# Variants of a two-helix minibinder on a bacterial peroxiredoxin

## The chemical problem

The target was a thioredoxin-dependent peroxiredoxin from Bacteria, an enzyme of a family that reduces peroxides through a reactive cysteine. The binder was a minibinder of 63 residues. The structures and binding effects described here were all computed with a structure prediction model; none was measured.

Target sequence: MTETRLNVGDTAPAFSLADATGNTVSLSDYAGQRVLVYFYPRANTPGCTKEACDFRDSLEELNGLNIAVVGISPDKPEALAKFRDDHDLNFPLLSDPDKSVMTAYGAFGEKKNYGKVVQGVIRSTFLVEPDGTIGQTHYNVKATGHVARVMKGLE

Starting binder sequence: SLEELYEYYEIYRRLRRELRRKRRQRRQQGGGQPTPEEIELQAMIMDLQDIMAEEMDQLAAQQ

Co-folded model of the target and the binder:
Amino acid sequence: MTETRLNVGDTAPAFSLADATGNTVSLSDYAGQRVLVYFYPRANTPGCTKEACDFRDSLEELNGLNIAVVGISPDKPEALAKFRDDHDLNFPLLSDPDKSVMTAYGAFGEKKNYGKVVQGVIRSTFLVEPDGTIGQTHYNVKATGHVARVMKGLE
Amino acid sequence: SLEELYEYYEIYRRLRRELRRKRRQRRQQGGGQPTPEEIELQAMIMDLQDIMAEEMDQLAAQQ
């Protein structure tokens, strides 16, 4: 079985995806700073909401470290706009409806849900360095407590 | 599949019953903040709700 997981030091796969307003956001927009790129299965579900709100609540601290946050899911921009507005989210939410970007990051594929092997979004987070290389990988994370663990790993 | 969704829903129901039981026991023993076990059960319930939502999306896309 071939895994498409990224390693520290790999070039981060590029993306150019529509955000909640339909504007294109590209990984190259973050050249020269660190960005946390995270993948989640679906806007406005309880776990995805908890994770997004935790990133929202940490964003001032992250920006103080010159670290941006971008969230990516298969949702269409309209659902992302509602998600942003429902929870006052303050970072870009990007639409990957064909799952090509999340597949390139290894964030889509086989996973186990209570003993069942399914295909789906693998909740994951990547720290992309200013030069575009992967500095950290976090695969198969739980929504609750994840952001706190990421923050601890930064200091 | 619908079969997998039903199985997730049954697990969800069991977790909800256990959480209610833990909350009741805590309140009968003097109350206070949620215990670590209650927090973990709530986290598991939230994860399962996400899983069920994703499965429902996949089933809808098969139409």
């Amino acid at each position: 079985m071939t895994e498409t997981r990224l390693n520290v030091g790999d070039t981060a796969p590029a993306f150019s995806l529509a955000d909640a307003t339909g504007n294109t956001v590209s990984l190259s927009d973050y050249a020269g700073q660190r960005v946390l790129v995270y993948f989640y299965p679906r806007a406005n579900t309880p776990g995805c909401t908890k994770e997004a709100c935790d990133f929202r609540d940490s964003l001032e601290e992250l920006n103080g470290l010159n670290i941006a946050v971008v969230g990516i899911s298969p949702d269409k921009p309209e659902a992302l706009a509602k998600f942003r507005d429902d929870h006052d989210l303050n970072f870009p939410l990007l639409s990957d409806p064909d799952k090509s970007v999340m597949t390139a990051y290894g964030a889509f594929g086989e996973k186990k849900n209570y003993g069942k092997v399914v295909q789906g979004v693998i909740r994951s987070t990547f720290l992309v360095e200013p030069d575009g290389t992967i500095g950290q990988t976090h695969y198969n994370v739980k929504a609750t407590g994840h952001v706190a663990r990421v923050m601890k790993g930064l200091e | 599949s619908l079969e997998e969704l039903y199985e997730y829903y049954e697990i969800y129901r069991r977790l909800r019953r256990e959480l209610r039981r833990k909350r009741r026991q805590r309140r009968q023993q003097g109350g206070g903040q949620p215990t670590p076990e209650e927090i973990e059960l709530q986290a598991m319930i939230m994860d399962l709700q996400d899983i069920m939502a994703e499965e429902m999306d996949q089933l809808a896309a098969q139409q």

The site is chemically mixed. One side, around target residues Pro41 to Lys50, combines a proline, a threonine, exposed backbone and the positive charge of Arg42, with Arg123 close by. The other side, formed by Lys111 to Val121, offers two lysines, a tyrosine, valines and more exposed backbone. A binder must therefore answer positive charge, satisfy polar backbone groups and cover greasy patches, all with the side chains of two helices. In the starting model, helix 1 of the binder lay near target residues Asn113, Tyr114 and Lys116, while helix 2 spanned both sides of the site.

## I11K + E54P

Binder Ile11, on helix 1, packed against target Tyr114. Glu54, on helix 2, formed a salt bridge with Lys111 and a hydrogen bond to the backbone of Val121. The variant replaced them with lysine and proline. It was predicted to bind far worse than the starting design, which remained the best design so far. The model found no trustworthy placement for it, so no new contacts can be described. Proline disrupts helices and carries no charge, which may have contributed, but the share of each replacement is unknown.

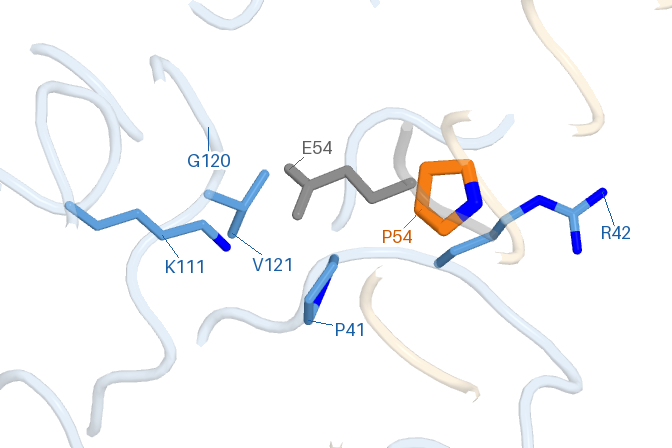
Close-up of E54P laid onto the earlier design's pose, with the old side chain in gray, the new one in orange and target residues Pro41, Arg42, Lys111, Gly120 and Val121 in blue. These views use one predicted model apiece and draw its polar contacts as dashes; the text follows the consensus of the predictions, so the two can differ.

## E4I

Glu4, near the start of helix 1, made only slight contact with target Lys116 and Val118. Its replacement by isoleucine was predicted to stabilize the complex, and the variant became the best design so far. Ile4 packed against Lys116, although binder Ile51 lost its contact with Tyr114. A plausible reason is that a greasy side chain covers the hydrocarbon part of the lysine better than glutamate did.

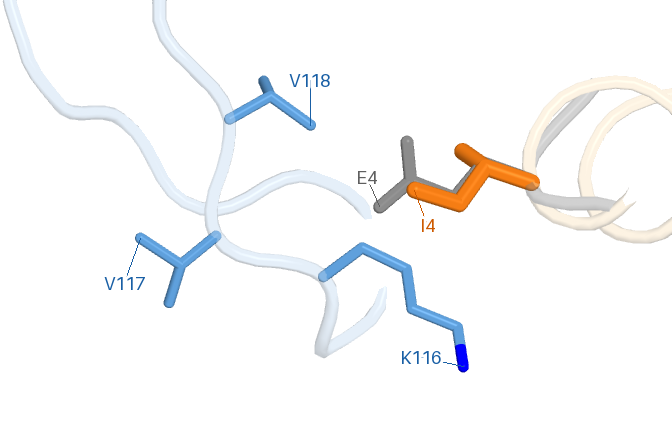
Close-up of E4I with target residues Lys116, Val117 and Val118.

## D57E

Asp57, on helix 2, packed against target Arg42 and formed a salt bridge with it. Glutamate keeps the negative charge on a side chain one carbon longer. The variant was predicted to bind about as well as the best design so far, which was kept. Glu57 retained both the packing and the salt bridge, so the charge probably matters more here than the exact length.

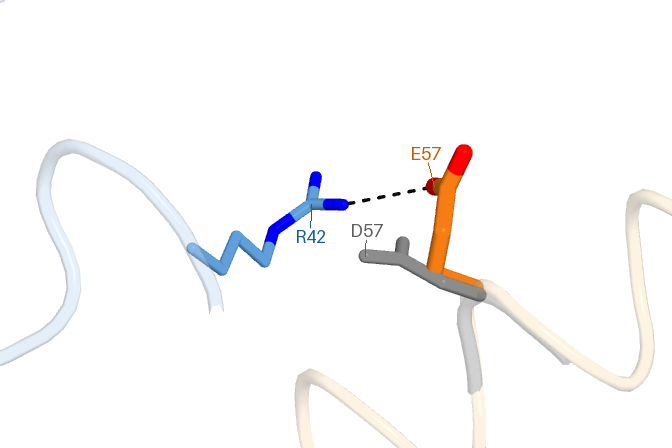
Close-up of D57E with target residue Arg42.

## E7D + Y8W

These neighbors lie on helix 1. Glu7 formed a salt bridge with target Lys116, and Tyr8 packed against Asn113. The variant shortened the acid and exchanged tyrosine for the larger tryptophan. It was predicted to destabilize the complex strongly, and the best design so far stood. No reliable pose emerged. The bulk of tryptophan may have been hard to accommodate, but this variant alone cannot separate the two replacements.

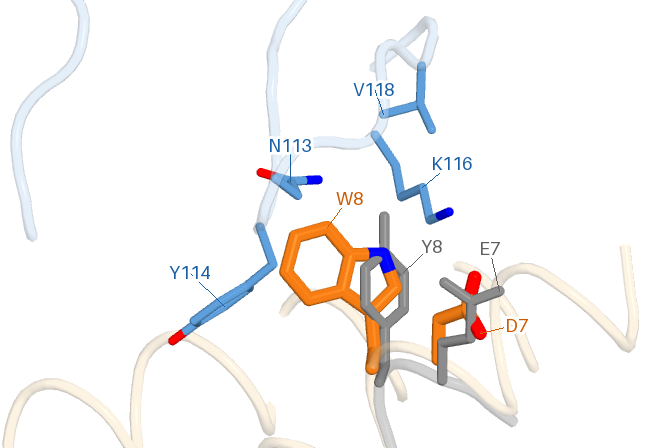
Close-up of E7D and Y8W laid onto the earlier design's pose, with target residues Asn113, Tyr114, Lys116 and Val118.

## Q49L

Gln49, on helix 2, packed against target Pro46. Leucine is similar in size but has no polar group. This single replacement was predicted to make binding far worse, and it was not carried forward. Leu49 still packed against Pro46, while binder Met46 lost its contact with Gly47. These small differences do not explain so large an effect; the loss of polarity may play a part.

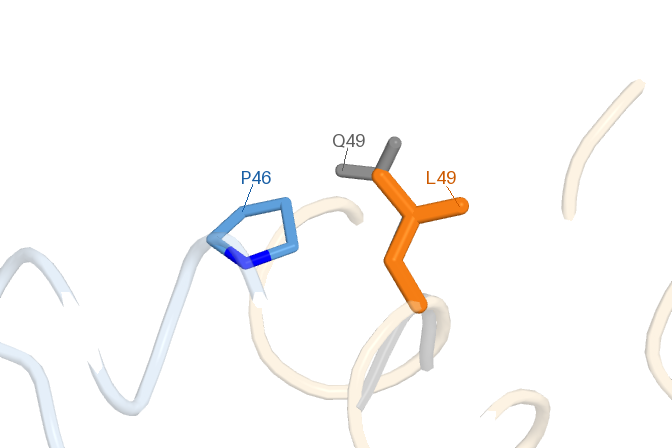
Close-up of Q49L with target residue Pro46.

## E54L + Q58N

In the best design so far, Glu54 packed against target Pro41 and Gly120, paired with Lys111 and hydrogen-bonded to the backbone of Val121. One helical turn on, Gln58 hydrogen-bonded to the backbone of Gln119. With leucine and asparagine in their places, the complex was predicted to bind worse, so the variant was set aside. Leu54 packed against Pro41 and Arg42, and Asn58 held no steady contact. New contacts from Tyr8 to Lys116, Asp50 to Thr45 and Ile51 to Tyr114 did not compensate. The likely cost was the loss of polar partners at both positions, in unknown proportion.

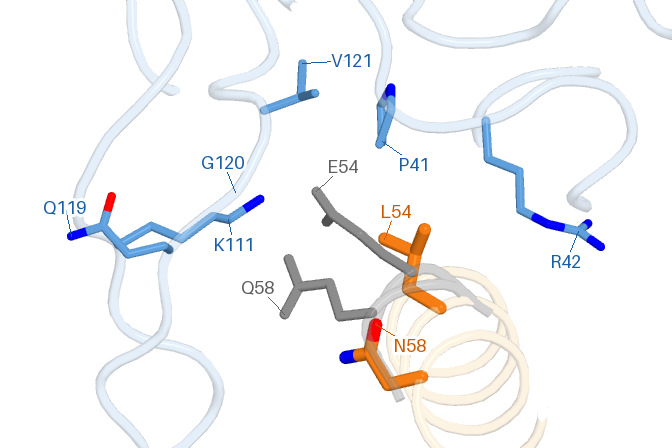
Close-up of E54L and Q58N with target residues Pro41, Arg42, Lys111, Gln119, Gly120 and Val121.

## E7D + E55M

Glu7 again began with its salt bridge to target Lys116, while Glu55, on helix 2, only grazed Val118. The variant placed aspartate at 7 and methionine at 55. It was predicted to bind better and became the best design so far. Asp7 kept the salt bridge and also packed against Lys116, and Met55 packed against Val118. Elsewhere, Tyr8 gained contact with Lys116 and a hydrogen bond to the backbone of Asn113, and Met44 reached Tyr114. Methionine probably suits the greasy valine better than glutamate, though the gain belongs to the pair. The result also shows that E7D can be tolerated, which casts more suspicion on Y8W in the earlier combination.

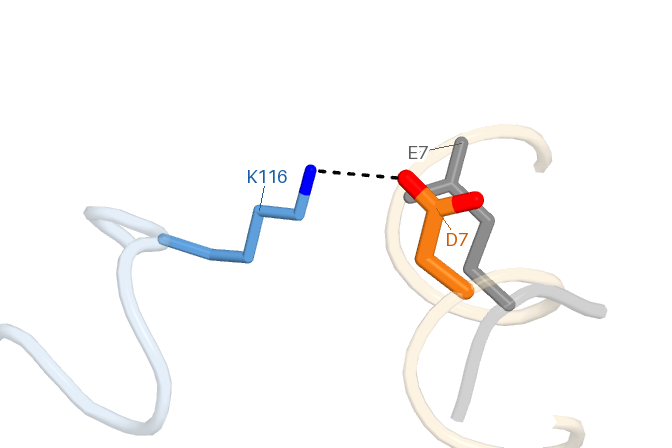
Close-up of E7D with target residue Lys116.

## Y8T + L48W

By this stage Tyr8 packed against target Asn113, Tyr114, Lys116 and Val118, besides hydrogen-bonding to the backbone of Asn113. Leu48, on helix 2, packed against Tyr114. Threonine and tryptophan took their places. The variant was predicted to bind far worse, leaving the best design so far unchanged, and its pose could not be trusted. Threonine is too small to replace the broad surface of tyrosine, which may account for part of the loss; the effect of Trp48 cannot be isolated.

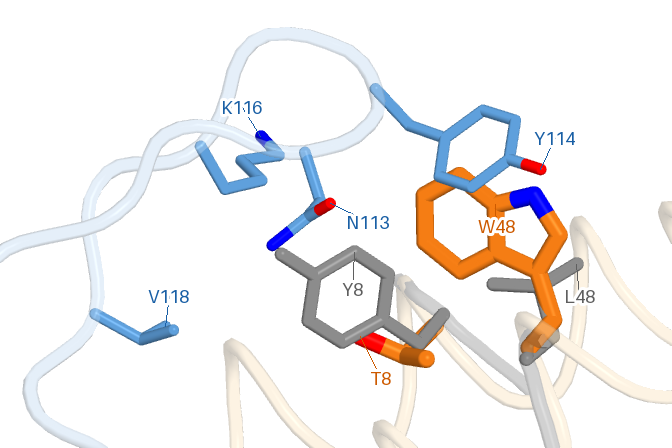
Close-up of Y8T and L48W laid onto the earlier design's pose, with target residues Asn113, Tyr114, Lys116 and Val118.

## D50E + E54K

Asp50, on helix 2, was the most richly connected binder residue. It hydrogen-bonded to target Thr45 and to the backbone of Gly47 and Cys48, packed against Thr45 and Gly47, and formed a salt bridge with Arg123. Glu54 held the contacts already described. The variant lengthened the first acid and reversed the charge of the second. A large destabilization was predicted, with no dependable pose, and the variant was dropped. Lys54 would bring a positive charge toward Lys111, a likely source of repulsion, but D50E may also have contributed.

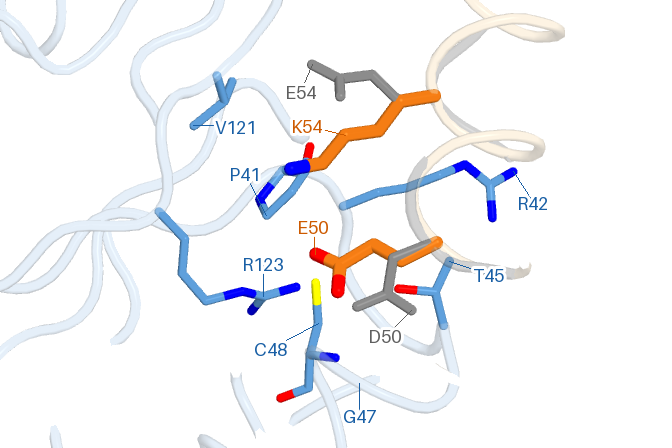
Close-up of D50E and E54K laid onto the earlier design's pose, with target residues Pro41, Arg42, Thr45, Gly47, Cys48, Val121 and Arg123.

## E10L + M55Y

Glu10, on helix 1, had no steady contact with the target, and Met55 packed against Val118. Leucine and tyrosine replaced them. Predicted binding was essentially unchanged, and the best design so far was retained. Leu10 also found no steady contact, whereas Tyr55 still packed against Val118. Tyr8 lost its hydrogen bond to the backbone of Asn113, and Met44 its contact with Tyr114. Both methionine and tyrosine can offer a valine nonpolar surface, which may be why the exchange mattered little.

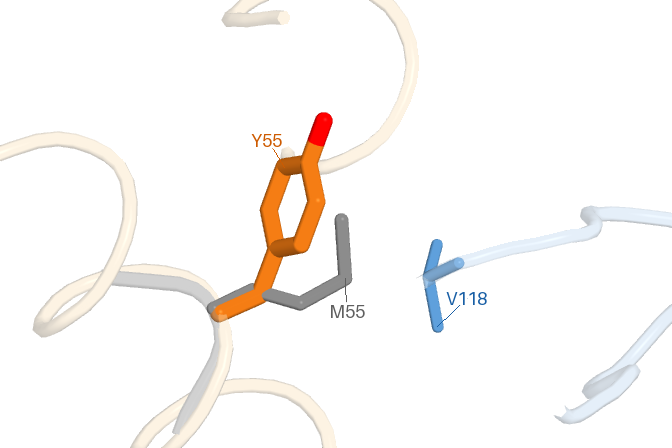
Close-up of M55Y with target residue Val118.

## A43S + A53W

Both alanines were on helix 2: Ala43 packed against target Thr144, and Ala53 against Arg42. The variant introduced a small hydroxyl group at 43 and a large aromatic ring at 53. It was predicted to stabilize the complex and became the best design so far. Ser43 kept its packing and added a hydrogen bond to Thr144, while Trp53 packed against both Arg42 and Thr45. The added polar contact and the larger surface are both reasonable explanations, and this variant does not divide the credit.

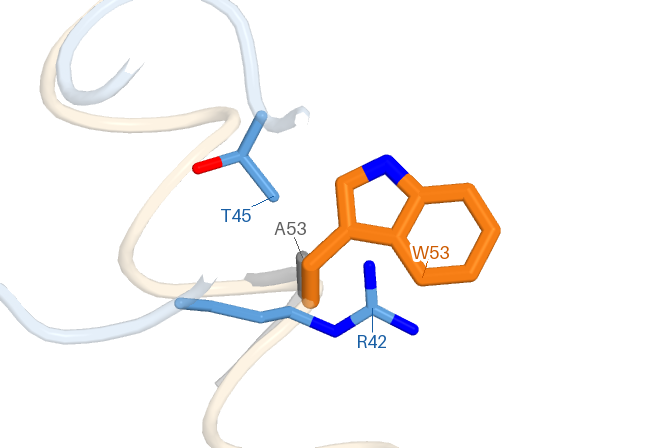
Close-up of A53W with target residues Arg42 and Thr45.

## L15V + L59I

Leu15, on helix 1, barely reached target Tyr114, and Leu59, on helix 2, had no steady contact. Each was replaced by a similar greasy residue. The variant was predicted to bind about equally well, so the best design so far was kept. Neither new side chain held a steady contact. Asp47 gained a hydrogen bond and packing with Tyr114, and Ile51 also reached that residue, while Ile11 lost it and Asp50 lost its packing on Thr45. Such conservative changes at the margin of the interface probably had little to disturb.

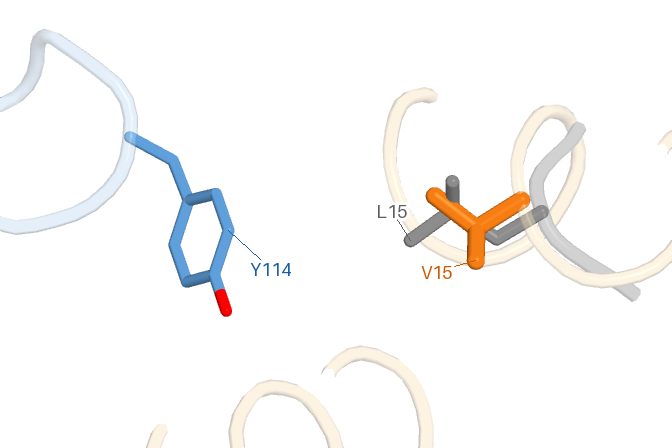
Close-up of L15V with target residue Tyr114.

## S43V

Ser43 now hydrogen-bonded to target Thr144 and packed against it. Valine was placed there alone, removing the hydroxyl group. The variant was predicted to bind worse and was not adopted. Val43 still packed against Thr144 but could not form the hydrogen bond, whose loss is the likeliest reason for the decline.

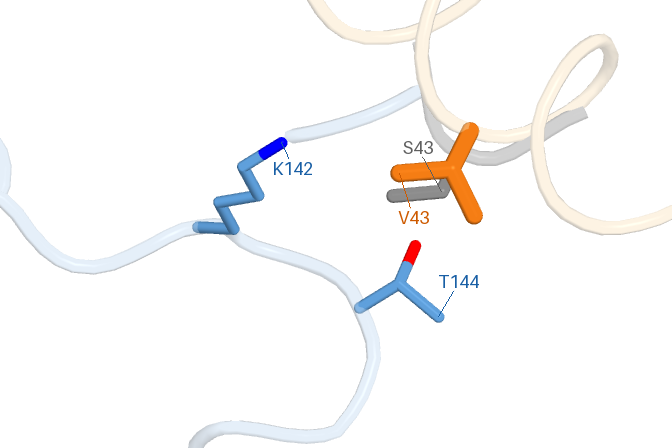
Close-up of S43V with target residues Lys142 and Thr144.

## M46F + D50Q

Met46, on helix 2, packed against target Pro46 and Lys50. Asp50 kept its network with Thr45, Gly47, Cys48 and Arg123. Phenylalanine and glutamine replaced them. The complex was predicted to be far less stable, without a reliable pose, and the best design so far remained in place. Glutamine has no charge with which to form a salt bridge to Arg123, a probable handicap, although the rigid ring at 46 may also have interfered.

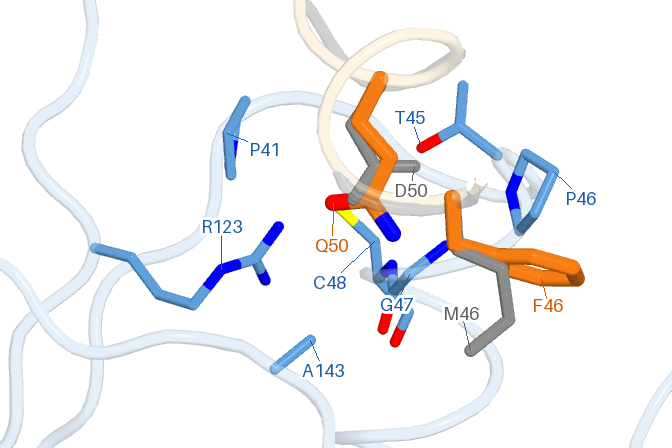
Close-up of M46F and D50Q laid onto the earlier design's pose, with target residues Pro41, Thr45, Pro46, Gly47, Cys48, Arg123 and Ala143.

## Y8I + M46I

Tyr8 hydrogen-bonded to the backbone of target Asn113 and packed against Asn113, Tyr114 and Lys116; Met46 packed against Pro46 and Lys50. Isoleucine was placed at both positions. The variant was predicted to bind worse, and it was left behind. Ile8 touched only Lys116, while Ile46 packed against Pro46 and Gly47. Contacts from Ile4 to Val118, Ile11 to Tyr114 and Asp50 to Thr45 also disappeared. Isoleucine has neither the ring nor the hydroxyl group of tyrosine, which probably explains the contacts lost at position 8, but Ile46 may share in the effect.

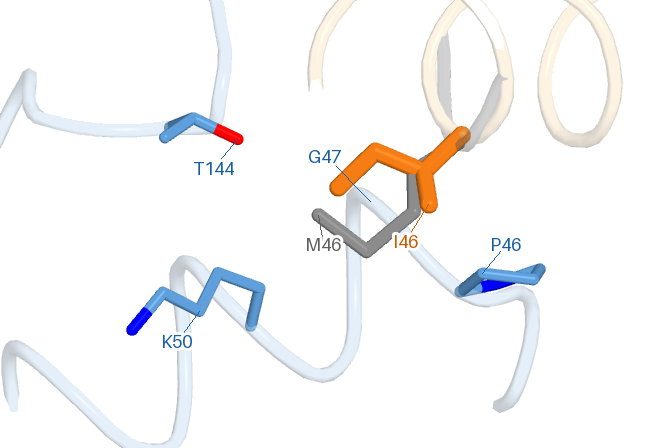
Close-up of M46I with target residues Pro46, Gly47, Lys50 and Thr144.

## D50S + D57H

Both aspartates faced target arginines: Asp50 paired with Arg123 within its wider network, and Asp57 with Arg42. Serine and histidine removed both negative charges. The variant was predicted to bind far worse, gave no trustworthy pose and was not carried forward. Losing two acids opposite two arginines is a plausible cause, though the two losses cannot be weighed separately.

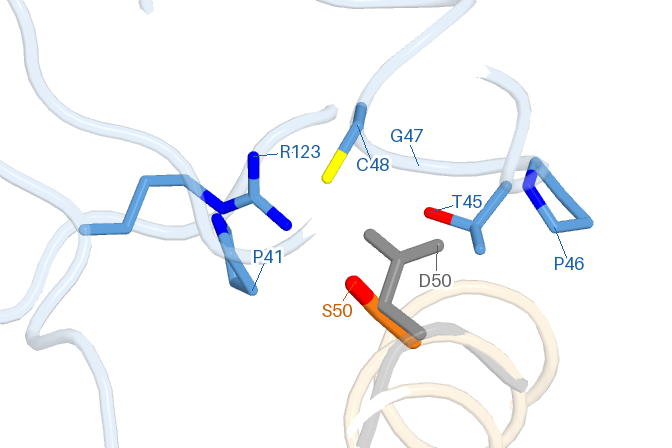
Close-up of D50S laid onto the earlier design's pose, with target residues Pro41, Thr45, Pro46, Gly47, Cys48 and Arg123.

## M44Y + W53Q

Met44 packed against target Tyr114, and Trp53 against Arg42 and Thr45. The variant put a bulkier aromatic residue at 44 and a smaller polar one at 53. It was predicted to destabilize the complex strongly, so the best design so far was unchanged. With no dependable pose, the contacts give no explanation. Glutamine offers less surface than tryptophan, which may have mattered, as may the bulk of Tyr44.

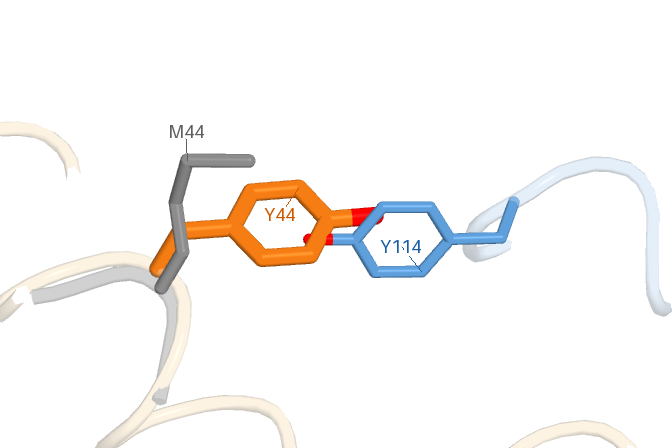
Close-up of M44Y laid onto the earlier design's pose, with target residue Tyr114.

## Y8F + D50E

Here Tyr8 lost only its hydroxyl group, and Asp50, with its contacts to target Thr45, Gly47, Cys48 and Arg123, gained one carbon. Even so, the variant was predicted to bind far worse and was rejected. Phe8 packed against Asn113, Tyr114, Lys116 and Val118 but lost the hydrogen bond to the backbone of Asn113. Glu50 kept the salt bridge and the hydrogen bonds to the backbone of Gly47 and Cys48, yet lost its hydrogen bond to Thr45 and its packing. Ile4, Ser43 and Asp57 each lost a packing contact as well. The missing hydrogen bonds are a likely part of the cause, but the two replacements remain entangled.

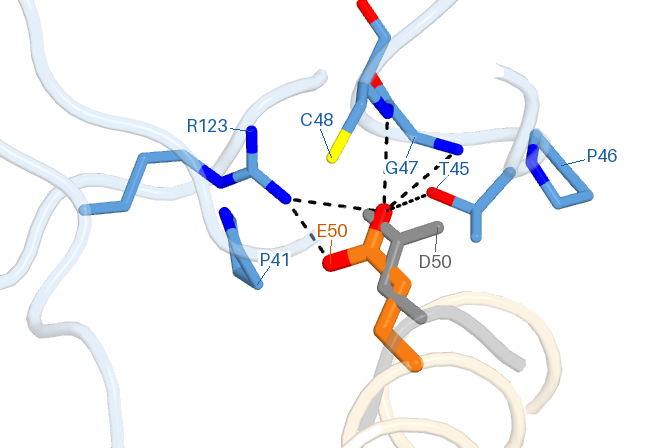
Close-up of D50E with target residues Pro41, Thr45, Pro46, Gly47, Cys48 and Arg123.

## The final design

The overall best was the variant that introduced A43S + A53W, which also carried E4I, E7D and E55M. It was predicted to bind far better than the starting design, with a confidently modelled interface.

Final binder sequence: SLEILYDYYEIYRRLRRELRRKRRQRRQQGGGQPTPEEIELQSMIMDLQDIMWEMMDQLAAQQ

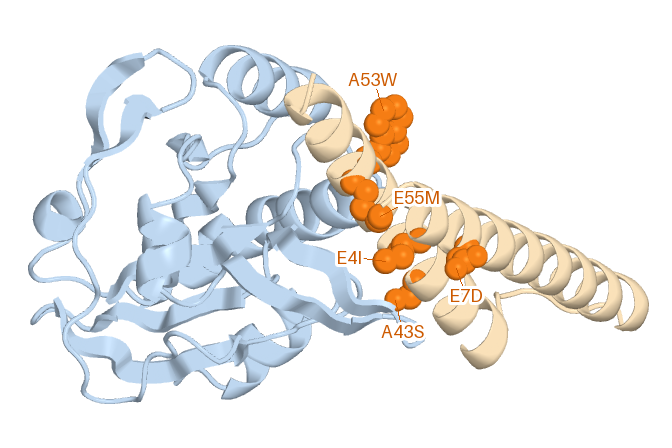
The whole final complex, with the target in pale blue, the binder in pale orange and the side chains that differ from the start as orange spheres.

## What this target wants from a binder

The predictions favor acids opposite the target's positive charges. Position 50 appears to want aspartate: glutamate, glutamine and serine all accompanied large losses, though always beside another replacement. Glutamate at 54 answers Lys111 and the backbone of Val121; leucine, lysine and proline there all came with poorer predictions, again in combinations. At 57, aspartate and glutamate served equally well, and at 7 aspartate kept the salt bridge to Lys116.

Position 8 seems to need tyrosine, which offers both a ring and a hydroxyl group. Tryptophan, threonine, isoleucine and phenylalanine all appeared in weaker variants, none of them tested alone. Nonpolar side chains suit the edge near Lys116 and Val118: isoleucine at 4 helped by itself, and methionine or tyrosine served at 55.

On the rest of helix 2, serine at 43 is favored over valine, and glutamine at 49 over leucine, both from single replacements. Tryptophan at 53 and methionine at 44 and 46 belong to the best design, but their individual worth is less certain. The predictions advise against removing acids that face arginine or lysine, and against giving up hydrogen bonds for greasy surface. Positions with little contact, such as 10, 15 and 59, offered little to gain in the changes tried.